Engineer: The target is 5-carboxymethyl-2-hydroxymuconate isomerase, from Rhodobacterales.

Target sequence: MPHATLSYSADLDIDAPALLQEIEEILNAHDPGAGPCKGRAYPAQEFLHTHVLIRISALSKPHRDAAFTAALLSDLEMRIKARLSQACYFTLAIDYSGPNYVTNRFTPEA

Starting antibody Fv, heavy chain then light chain, each numbered sequentially from its first residue: VH: EVQLLESGGRLVQPGGSLTLSCAASGFTLNNGVMSWLRQAPGKGLEWVSGINLSNGVTYYAASVKGRFTISRDNSKNTLYLQMNSLTADDTAVYYCAKIGVTPKTAYGFAYWGQGTLVTVSS VL: DIQMTQSPSTLSASVGDRVNITCRASQSINSYLAWYQQKPGKAPKFLMYKASNLQTGVPSRFSGSGSGTEFTLTISSLQPDDFATYYCQHAGIAGTTFGQGTKVEIK

Predicted complex (target, then binder):
């Protein structure tokens, strides 16, 4: 179920598809069972301060404890920052969803 | 220009304590991860402890958790490893190392010190 | 915990030989594998990142391949400077583990 949202001030030169792909690769290296990480990017044309905000959502699971999450955030932070060439305010967060969700691969009916 | 310089390794009796230092130059302790690794004589590399320099979160190998404490002093640009309840199994050369935030430094320990020898023996 | 297993443990070779060192991860790590070279009395040297990318100053005779669970470091024509111990590593922050090492010795 993981999702990644990349929000950033439009003065940043970011290869958003490549960055979203790296986030998925890092997530799957830490948790092979996580599956696809659906990603989207929002360059903000109107903004205050040069910044990037990355939010990743995933399901709460017993193996996604504090130690797992801290290691994942550290890898994500460093490898995301490796793709940033400009100074900016940086925020990265992981949010775990509780039991109130629906997720699947939807196929329209003919 | 990034340099790491370990110090403090010496002979210590079992049950003793020791603090290792790693002086850093060429960067400030505000980005990346710094770690302690060790290598027992004639053996391979073992990761011991790490700290995320952005948020201060610390990590420990199971073999040292509860006995070792990683810390830093940003005013001295220095990383520390406080080691307590030492046993012969802790005898090793201890390395300070850093993972950076660039394409060539974010995917492994890009910078290493020279190592400092800790010997735990009666 | 990801276990890294290297083979062989020791390899005897002559200058000019092609050398292959393998590293196996206990679960998929995609391409997040690092290689290190270590000579006696020295700190390890970061040799390769993301399985196949050379660090600055590493000669082109070194190459790496693999993804998932199987990785190979290749030296295409062994030189005197290449006799050393090589380590692979799951390149993570916490719980990172190294292979047990492969010593490349002169035949």
């Amino acid at each position: 179920m993981p999702h990644a949202t990349l929000s950033y001030s439009a003065d940043l030169d970011i290869d958003a598809p490549a960055l979203l792909q790296e986030i998925e690769e890092i997530l799957n290296a830490h948790d092979p069972g996580a599956g696809p990480c659906k990603g989207r990017a929002y360059p903000a044309q109107e903004f205050l301060h040069t910044h990037v905000l990355i939010r990743i959502s995933a399901l709460s699971k017993p193996h996604r404890d504090a130690a797992f999450t801290a290691a994942l955030l550290s890898d994500l932070e460093m490898r995301i920052k490796a793709r940033l060439s400009q100074a900016c305010y940086f925020t990265l967060a992981i949010d775990y969803s509780g039991p109130n969700y629906v997720t699947n691969r939807f196929t329209p009916e003919a | 220009e990034v340099q790491l310089l370990e110090s403090g390794g010496r002979l210590v009796q079992p049950g003793g304590s020791l603090t290792l230092s790693c002086a850093a130059s060429g960067f400030t302790l505000n980005n990346g991860v710094m770690s302690w690794l060790r290598q027992a004589p004639g053996k391979g590399l073992e990761w011991v402890s790490g700290i995320n320099l952005s948020n201060g979160v610390t990590y420990y190998a199971a073999s040292v958790k509860g006995r070792f404490t990683i810390s830093r002093d940003n005013s001295k640009n220095t990383l520390y490893l406080q080691m307590n309840s030492l046993t012969a199994d802790d005898t090793a050369v201890y390395y300070c190392a850093k993972i950076g935030v660039t394409p060539k430094t974010a995917y492994g320990f890009a910078y290493w010190g020279q190592g400092t020898l800790v010997t735990v023996s009666s | 915990d990801i276990q890294m297993t290297q083979s062989p443990s020791t390899l005897s070779a002559s200058v000019g030989d092609r050398v292959n060192i393998t590293c196996r991860a206990s679960q998929s790590i995609n391409s997040y594998l690092a290689w290190y070279q270590q000579k006696p009395g020295k700190a390890p040297k970061f040799l390769m990142y993301k399985a196949s990318n050379l660090q600055t100053g590493v000669p082109s005779r070194f190459s790496g391949s693999g993804s998932g669970t199987e990785f190979t470091l290749t030296i295409s024509s062994l030189q005197p400077d290449d006799f050393a111990t090589y380590y692979c590593q799951h390149a993570g922050i916490a719980g990172t583990t190294f292979g047990q090492g492969t010593k490349v010795e002169i035949k």

Every structure and every binding effect discussed here comes from computation, not from a measurement. Round one puts three swaps on the starting design: heavy-chain S54N and Y59F, and light-chain Y32W. What do they do?

Analyst: In the start, heavy-chain Ser54 hydrogen-bonds target Glu77. Heavy-chain Tyr59 packs on target Ala70 and hydrogen-bonds its backbone and Ser74. Light-chain Tyr32 hydrogen-bonds Glu22 and packs on Glu25, Ile26, Ala29 and Arg79. Predicted binding is reduced, so the start remains the incumbent. Asn54 keeps the Glu77 bond and Phe59 still covers Ala70, Ala71 and Ser74, but Trp32 loses the bond to Glu22 and its packing on Glu25 and Ala29. Heavy-chain Asn31 and Val101 also lose their contacts with Lys81. The lost polar contacts may explain the drop, though no swap is isolated.

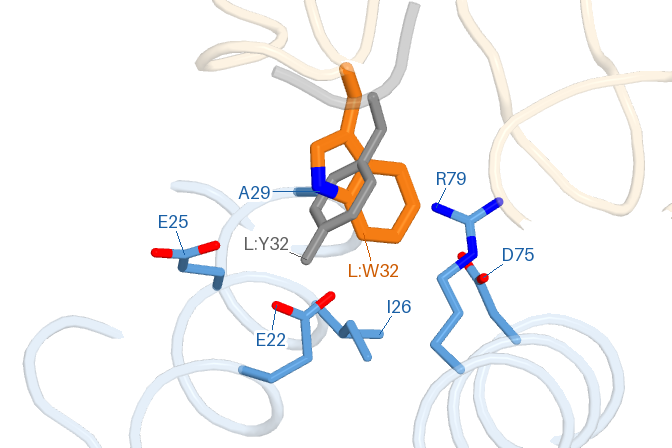
Light-chain Y32W, with the old side chain in gray, the new one in orange and target Glu22, Glu25, Ile26, Ala29, Asp75 and Arg79 in blue. In every panel, a dashed line is a polar contact in that particular model; some don't hold up in repeat predictions, and the text doesn't count them.

Engineer: Next, still on the start: heavy-chain G32Y and Y59S, with light-chain A91Y.

Analyst: Gly32 only grazes target Met78, Tyr59 makes the contacts just described, and light-chain Ala91 hydrogen-bonds Arg79 through its own backbone. The trio is much less likely to bind, by the model, and is dropped. The predicted complex is too uncertain to read new contacts from. One plausible factor is that Ser59 is too small to replace Tyr59's packing, but the swaps can't be separated.

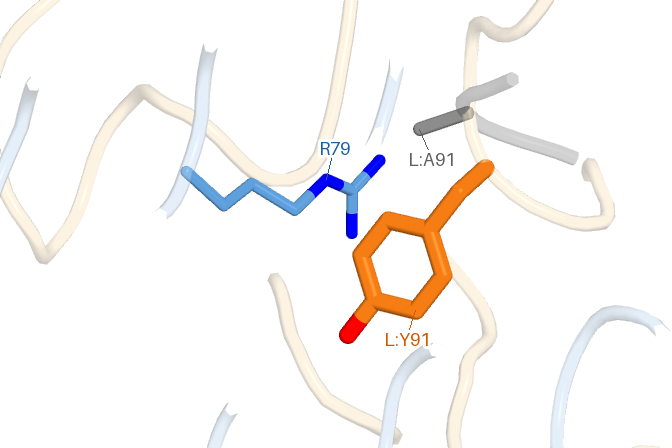
Light-chain A91Y beside target Arg79.

Engineer: Heavy-chain S54H with light-chain S28K and N30P?

Analyst: Ser54 holds Glu77. Light-chain Ser28 has only slight contact with target Ala29 and Pro32, while the side chain of light-chain Asn30 hydrogen-bonds the backbone of Glu25 and packs on Ala29. Predicted affinity decreases sharply, and the start stands. Again the model gives no dependable placement. Proline lacks asparagine's polar amide, so the Glu25 bond probably cannot be kept; the other two swaps may contribute as well.

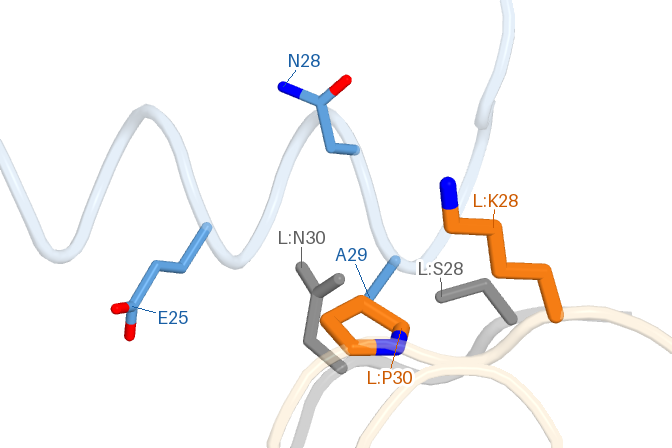
Light-chain N30P and S28K near target Glu25, Asn28 and Ala29.

Engineer: Now heavy-chain Y59F and A106V, plus light-chain A91W.

Analyst: Tyr59 combines packing with hydrogen bonds at Ala70 and Ser74, heavy-chain Ala106 packs on Met78 and Arg79, and light-chain Ala91 offers its backbone bond to Arg79. This version is superior by the score, and all three swaps are carried forward. Phe59 gives up the hydrogen bonds but packs on Ala70 and Ala71. Val106 extends its packing to Ala82, while Trp91 has no lasting contact with the target. Light-chain Lys50 adds a salt bridge with Glu25. Extra nonpolar surface at 106 is a likely contributor, not a proven one.

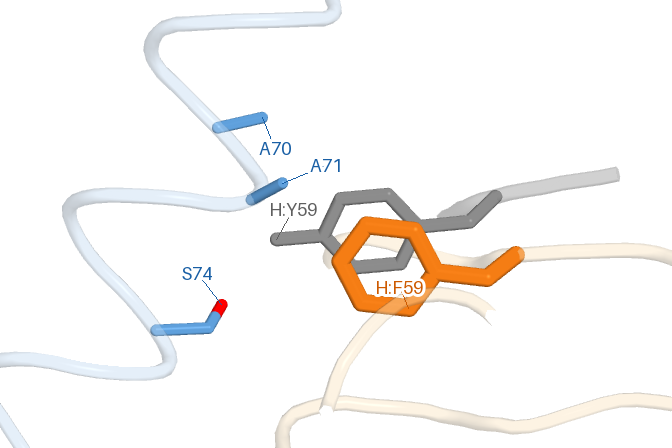
Heavy-chain Y59F over target Ala70, Ala71 and Ser74.

Engineer: On that incumbent, heavy-chain N31T and F59V?

Analyst: Asn31 hydrogen-bonds target Lys81, and Phe59 lies against Ala70 and Ala71. The pair is expected to hurt binding badly, so neither swap stays. Thr31 preserves the Lys81 bond, but Val59 has no stable contact. Valine's smaller side chain probably leaves the alanine patch uncovered, although N31T is not cleared of blame.

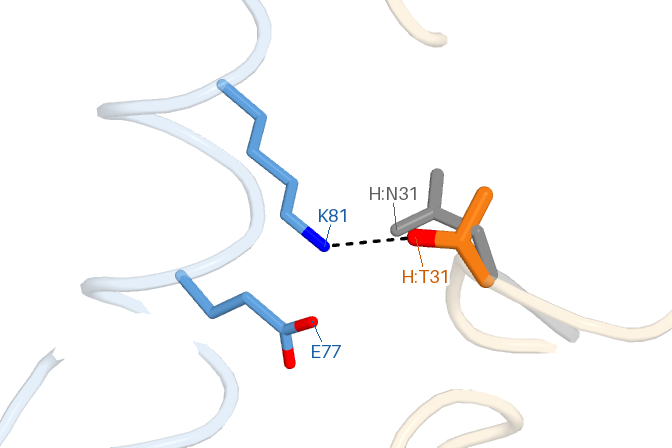
Heavy-chain N31T near target Glu77 and Lys81.

Engineer: Heavy-chain S54Y and V101M, with light-chain I93H?

Analyst: Ser54 hydrogen-bonds Glu77, heavy-chain Val101 now only brushes Ala82, and light-chain Ile93 packs on Ala71, Ser74, Asp75 and Met78. The result is inferior by the score, and the incumbent is unchanged. Tyr54 packs on Glu77 and Lys81 without the old hydrogen bond, Met101 gains nothing, and His93 keeps only Asp75. Histidine is more polar than isoleucine, which may suit the Met78 side poorly. New contacts elsewhere, including a bond from heavy-chain Asn55 to Glu77, don't make up for the losses in the prediction.

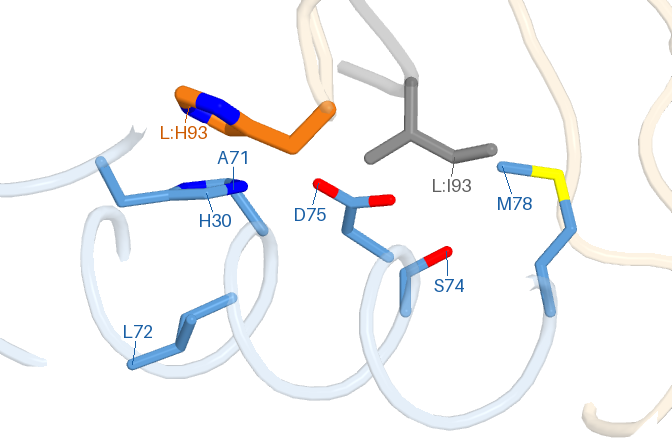
Light-chain I93H among target His30, Ala71, Leu72, Ser74, Asp75 and Met78.

Engineer: What about three heavy-chain swaps together: I99M, P103Q and Y107M?

Analyst: Ile99 packs on Met78 and Pro103 on Ala82. Tyr107 hydrogen-bonds Glu22 and Arg79 and packs on Arg79. Predicted binding is greatly reduced, and all three are discarded. There are no trustworthy new contacts to compare. Methionine has no hydroxyl, so Y107M would forfeit tyrosine's side-chain hydrogen bonding; that is one possible cause among three.

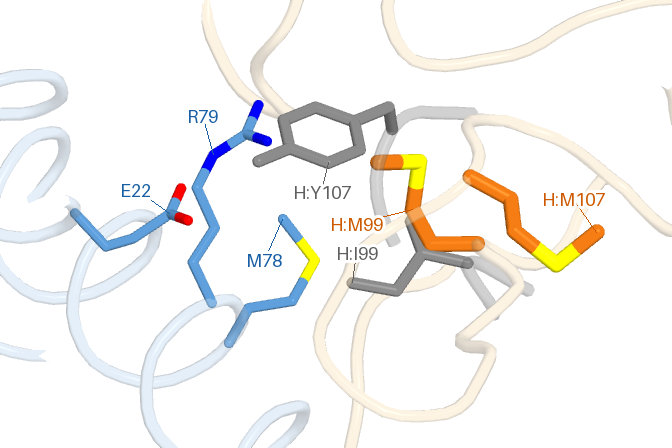
Heavy-chain Y107M and I99M near target Glu22, Met78 and Arg79.

Engineer: Then heavy-chain F59M with light-chain Y32L and A94S.

Analyst: Phe59 packs on Ala70 and Ala71. Light-chain Tyr32 packs on Ala29 and Arg79 and hydrogen-bonds Arg79, and light-chain Ala94 packs on Ala71. By the model this is far less likely to bind, and the incumbent holds. All three replacements make only marginal contact, and Lys50 loses its salt bridge with Glu25. Weaker packing around the alanines fits the result, but the blame is shared.

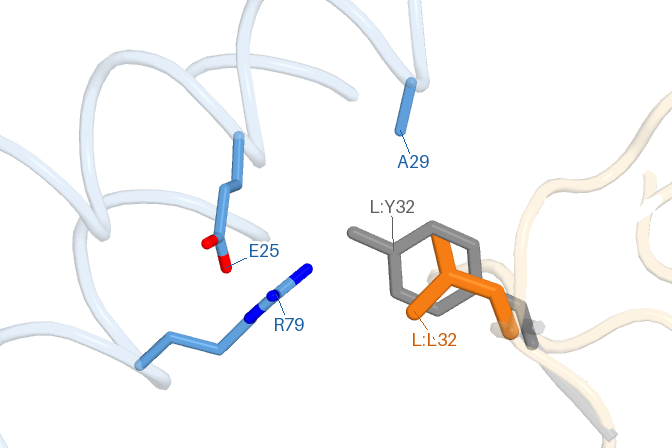
Light-chain Y32L beside target Glu25, Ala29 and Arg79.

Engineer: Does restoring tyrosine help? The round is heavy-chain F59Y and V106P, plus light-chain G92L.

Analyst: Phe59 covers Ala70 and Ala71, Val106 packs on Met78, Arg79 and Ala82, and light-chain Gly92 has no steady contact. Predicted affinity decreases by a wide margin, so these swaps go no further. The modelled interface is not reliable enough to show what replaces those contacts. Proline's restricted backbone may disturb the heavy-chain loop, but this round cannot judge Tyr59 or Leu92 alone.

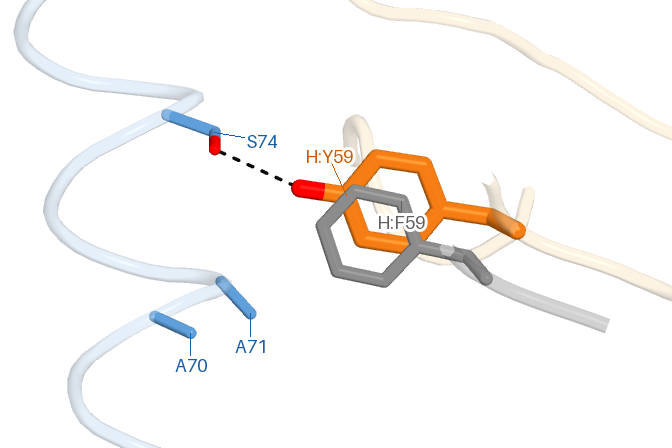
Heavy-chain F59Y at target Ala70, Ala71 and Ser74.

Engineer: Three neighbouring light-chain swaps next: G92L, A94P and G95Y.

Analyst: Gly92 and Gly95 make no steady contact, while Ala94 packs on Ala71. The set is expected to help, and all three join the incumbent. Leu92 packs on Ala29 and His30, Pro94 keeps Ala71, and Tyr95 reaches Ala71 too. Ile93 also gains a backbone hydrogen bond to His30. Larger side chains in place of two glycines probably cover more of the target, though the credit can't be divided.

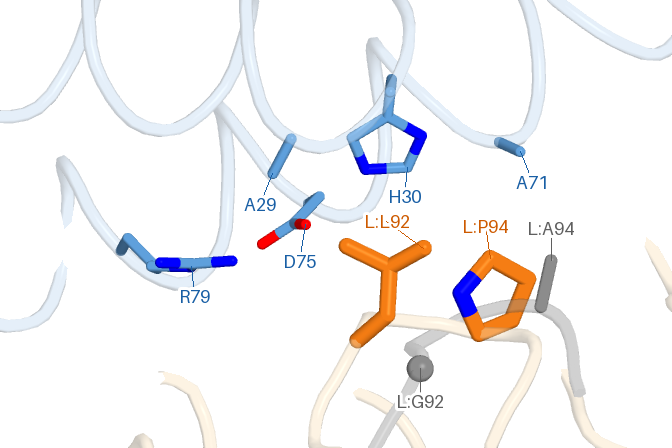
Light-chain G92L and A94P near target Ala29, His30, Ala71, Asp75 and Arg79.

Engineer: With those in place, heavy-chain V33Y and light-chain Y32S?

Analyst: Val33 packs on Met78. Light-chain Tyr32 hydrogen-bonds Glu25 and packs on it and Ala29. Predicted binding is improved, and both swaps are kept. Tyr33 still packs on Met78, whereas Ser32 has no steady contact. Elsewhere, Lys50 gains a salt bridge with Glu22, heavy-chain Tyr107 gains a hydrogen bond to Arg83, and Pro103 packs on Arg83. Those gains may outweigh the loss at 32, but neither swap can be singled out.

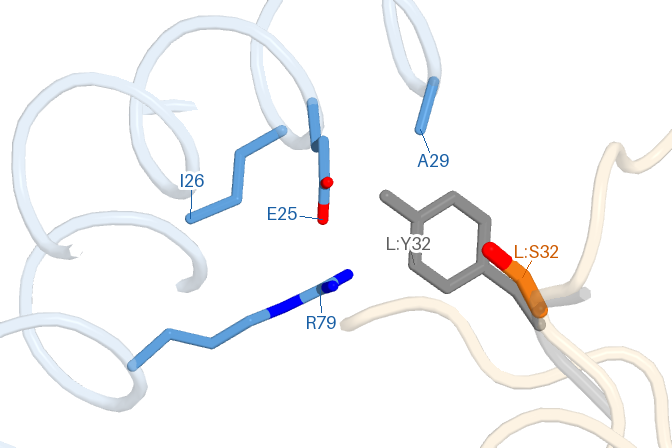
Light-chain Y32S beside target Glu25, Ile26, Ala29 and Arg79.

Engineer: Heavy-chain V106A, with light-chain L92K and P94L?

Analyst: Val106 packs on Met78, Arg79 and Ala82, Leu92 on Ala29 and His30, and Pro94 on Ala71. The trio is much inferior by the score and is rejected. Ala106 makes only faint contact with Arg79 and Ala82, Lys92 has none that lasts, and Leu94 retains Ala71. Shrinking one nonpolar side chain and charging another likely weakens the packing, in proportions unknown.

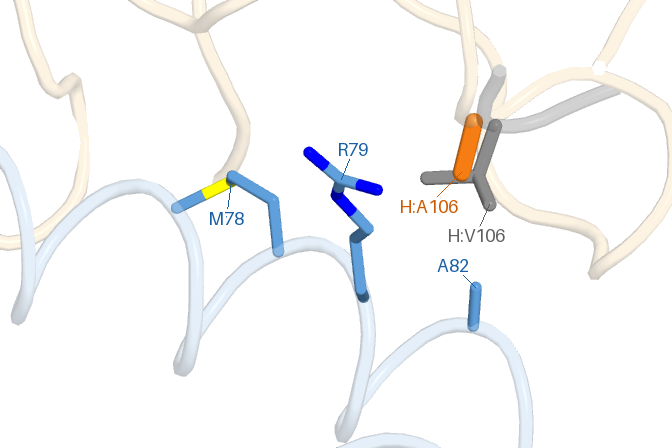
Heavy-chain V106A near target Met78, Arg79 and Ala82.

Engineer: And going larger at 106: heavy-chain S54R and V106Y, with light-chain L92H?

Analyst: Ser54 hydrogen-bonds Glu77, and Val106 and Leu92 keep the packing just described. Predicted binding falls heavily, leaving the incumbent in place. No new contacts can be assigned with confidence. Arg54 could in principle attract Glu77, yet that doesn't rescue the prediction. Tyr106 may be too bulky for a site that valine fills, but the contacts cannot confirm it.

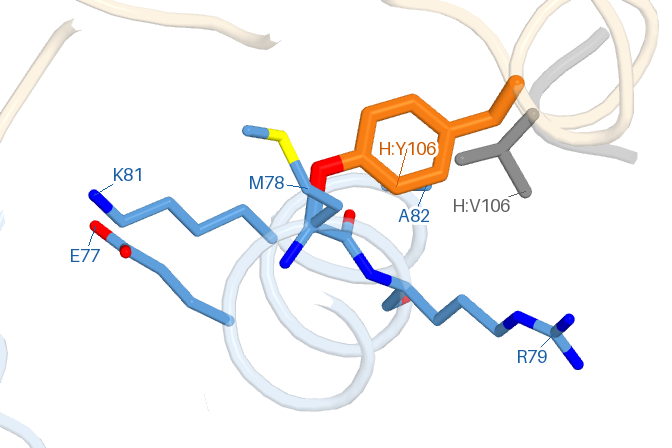
Heavy-chain V106Y near target Glu77, Met78, Arg79, Lys81 and Ala82.

Engineer: Tyrosine returns at 59: heavy-chain F59Y and V101E, plus light-chain L92S.

Analyst: Phe59 packs on Ala70, Ala71 and Ser74, Val101 barely meets Ala82, and Leu92 packs on Ala29 and His30. This combination is less likely to bind, by the model, and isn't adopted. Tyr59 recovers hydrogen bonds to the Ala70 backbone and Ser74, but Glu101 makes only slight contact and Ser92 loses Leu92's packing. Small, polar serine is a probable weak point, so the decline can't be pinned on Tyr59.

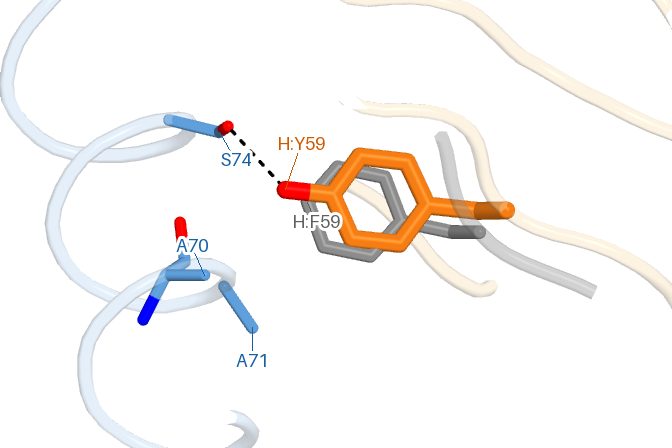
Heavy-chain F59Y over target Ala70, Ala71 and Ser74.

Engineer: Heavy-chain N31S, V101Y and V106P?

Analyst: Asn31 hydrogen-bonds Lys81, Val101 is peripheral, and Val106 packs on Met78, Arg79 and Ala82. Predicted affinity decreases, and the incumbent survives. Ser31 loses Lys81, Tyr101 merely skims Met78, and Pro106 loses Met78. Pro103 and Tyr107 also give up contacts with Arg83. Serine's shorter side chain may be why the Lys81 bond goes, but the wider losses can't be assigned to one swap.

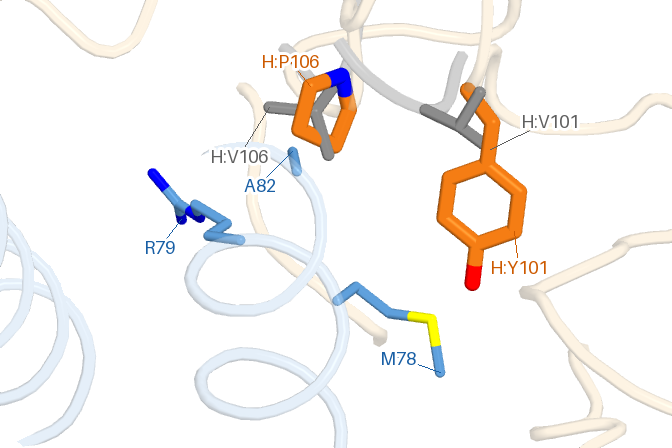
Heavy-chain V106P and V101Y near target Met78, Arg79 and Ala82.

Engineer: Heavy-chain N52H with light-chain I93V?

Analyst: Asn52 hydrogen-bonds Ser74 and Glu77 and packs on Ser74. Ile93 has its backbone bond to His30 and packs on Ser74, Asp75 and Met78. The pair is expected to hurt considerably, so both original residues stay. His52 keeps the Glu77 bond and adds packing on Met78, but loses the Ser74 bond. Val93 keeps everything except Met78, probably because it is shorter. So many contacts survive that they don't fully explain so large a drop.

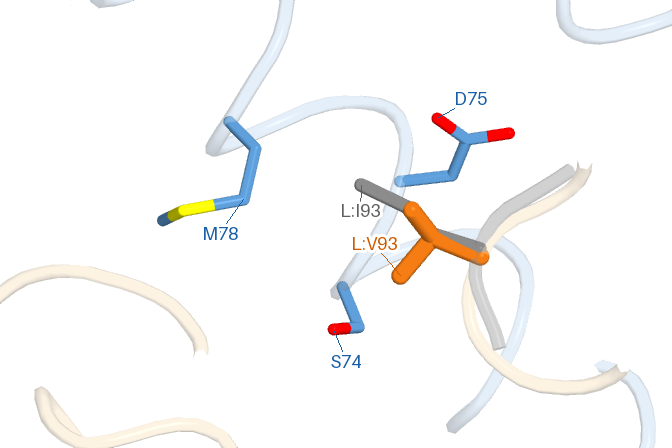
Light-chain I93V near target Ser74, Asp75 and Met78.

Engineer: Which design is best overall, then?

Analyst: The incumbent from the V33Y and Y32S round. It is far superior to the start by the score, and its interface is modelled with confidence.

Best design, heavy chain then light chain: VH: EVQLLESGGRLVQPGGSLTLSCAASGFTLNNGYMSWLRQAPGKGLEWVSGINLSNGVTFYAASVKGRFTISRDNSKNTLYLQMNSLTADDTAVYYCAKIGVTPKTVYGFAYWGQGTLVTVSS VL: DIQMTQSPSTLSASVGDRVNITCRASQSINSSLAWYQQKPGKAPKFLMYKASNLQTGVPSRFSGSGSGTEFTLTISSLQPDDFATYYCQHWLIPYTTFGQGTKVEIK

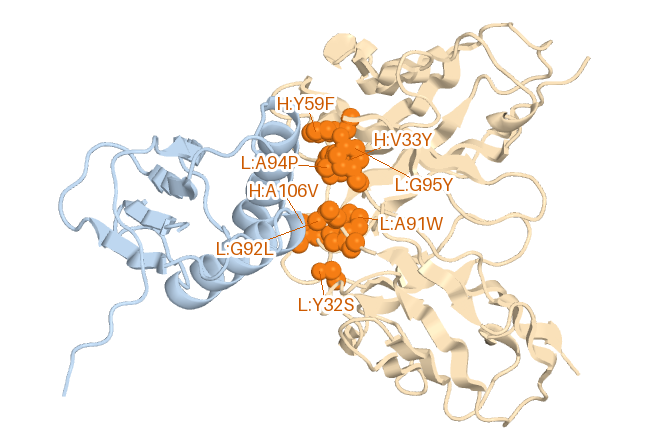
The whole final complex, with the target in pale blue, the binder in pale orange and the side chains that differ from the start as orange spheres.

Engineer: What does this target want from a binder?

Analyst: The predictions favor a nonpolar core ringed by polar and charged contacts. On the heavy chain, Phe59 suits Ala70 and Ala71; valine and methionine there sit in failed combinations, while tyrosine remains unresolved. Val106 suits Met78, Arg79 and Ala82, and rounds with alanine, proline or tyrosine in its place all score lower. Tyr33 and Ile99 also pack on Met78, and Pro103 on Ala82 and Arg83.

On the light chain, Leu92 covers Ala29 and His30, and the lysine, histidine and serine rounds all fare worse. Ile93 reaches Met78, which histidine and valine do not. Pro94 packs on Ala71.

Around that core, keep small polar side chains at heavy-chain Asn31, Asn52 and Ser54 for Lys81, Ser74 and Glu77. Every replacement tried there sits in a losing round, even those that keep a hydrogen bond. Heavy-chain Tyr107 serves Glu22 and Arg83, and light-chain Lys50 pairs with Glu22 and Glu25, despite lying near like-charged Arg83.

Avoid trimming the nonpolar contacts or putting polar groups in their place, and don't assume that a larger side chain or an extra hydrogen bond will help. Most swaps were tested in company, so these are preferences of the model, not proven effects of single residues.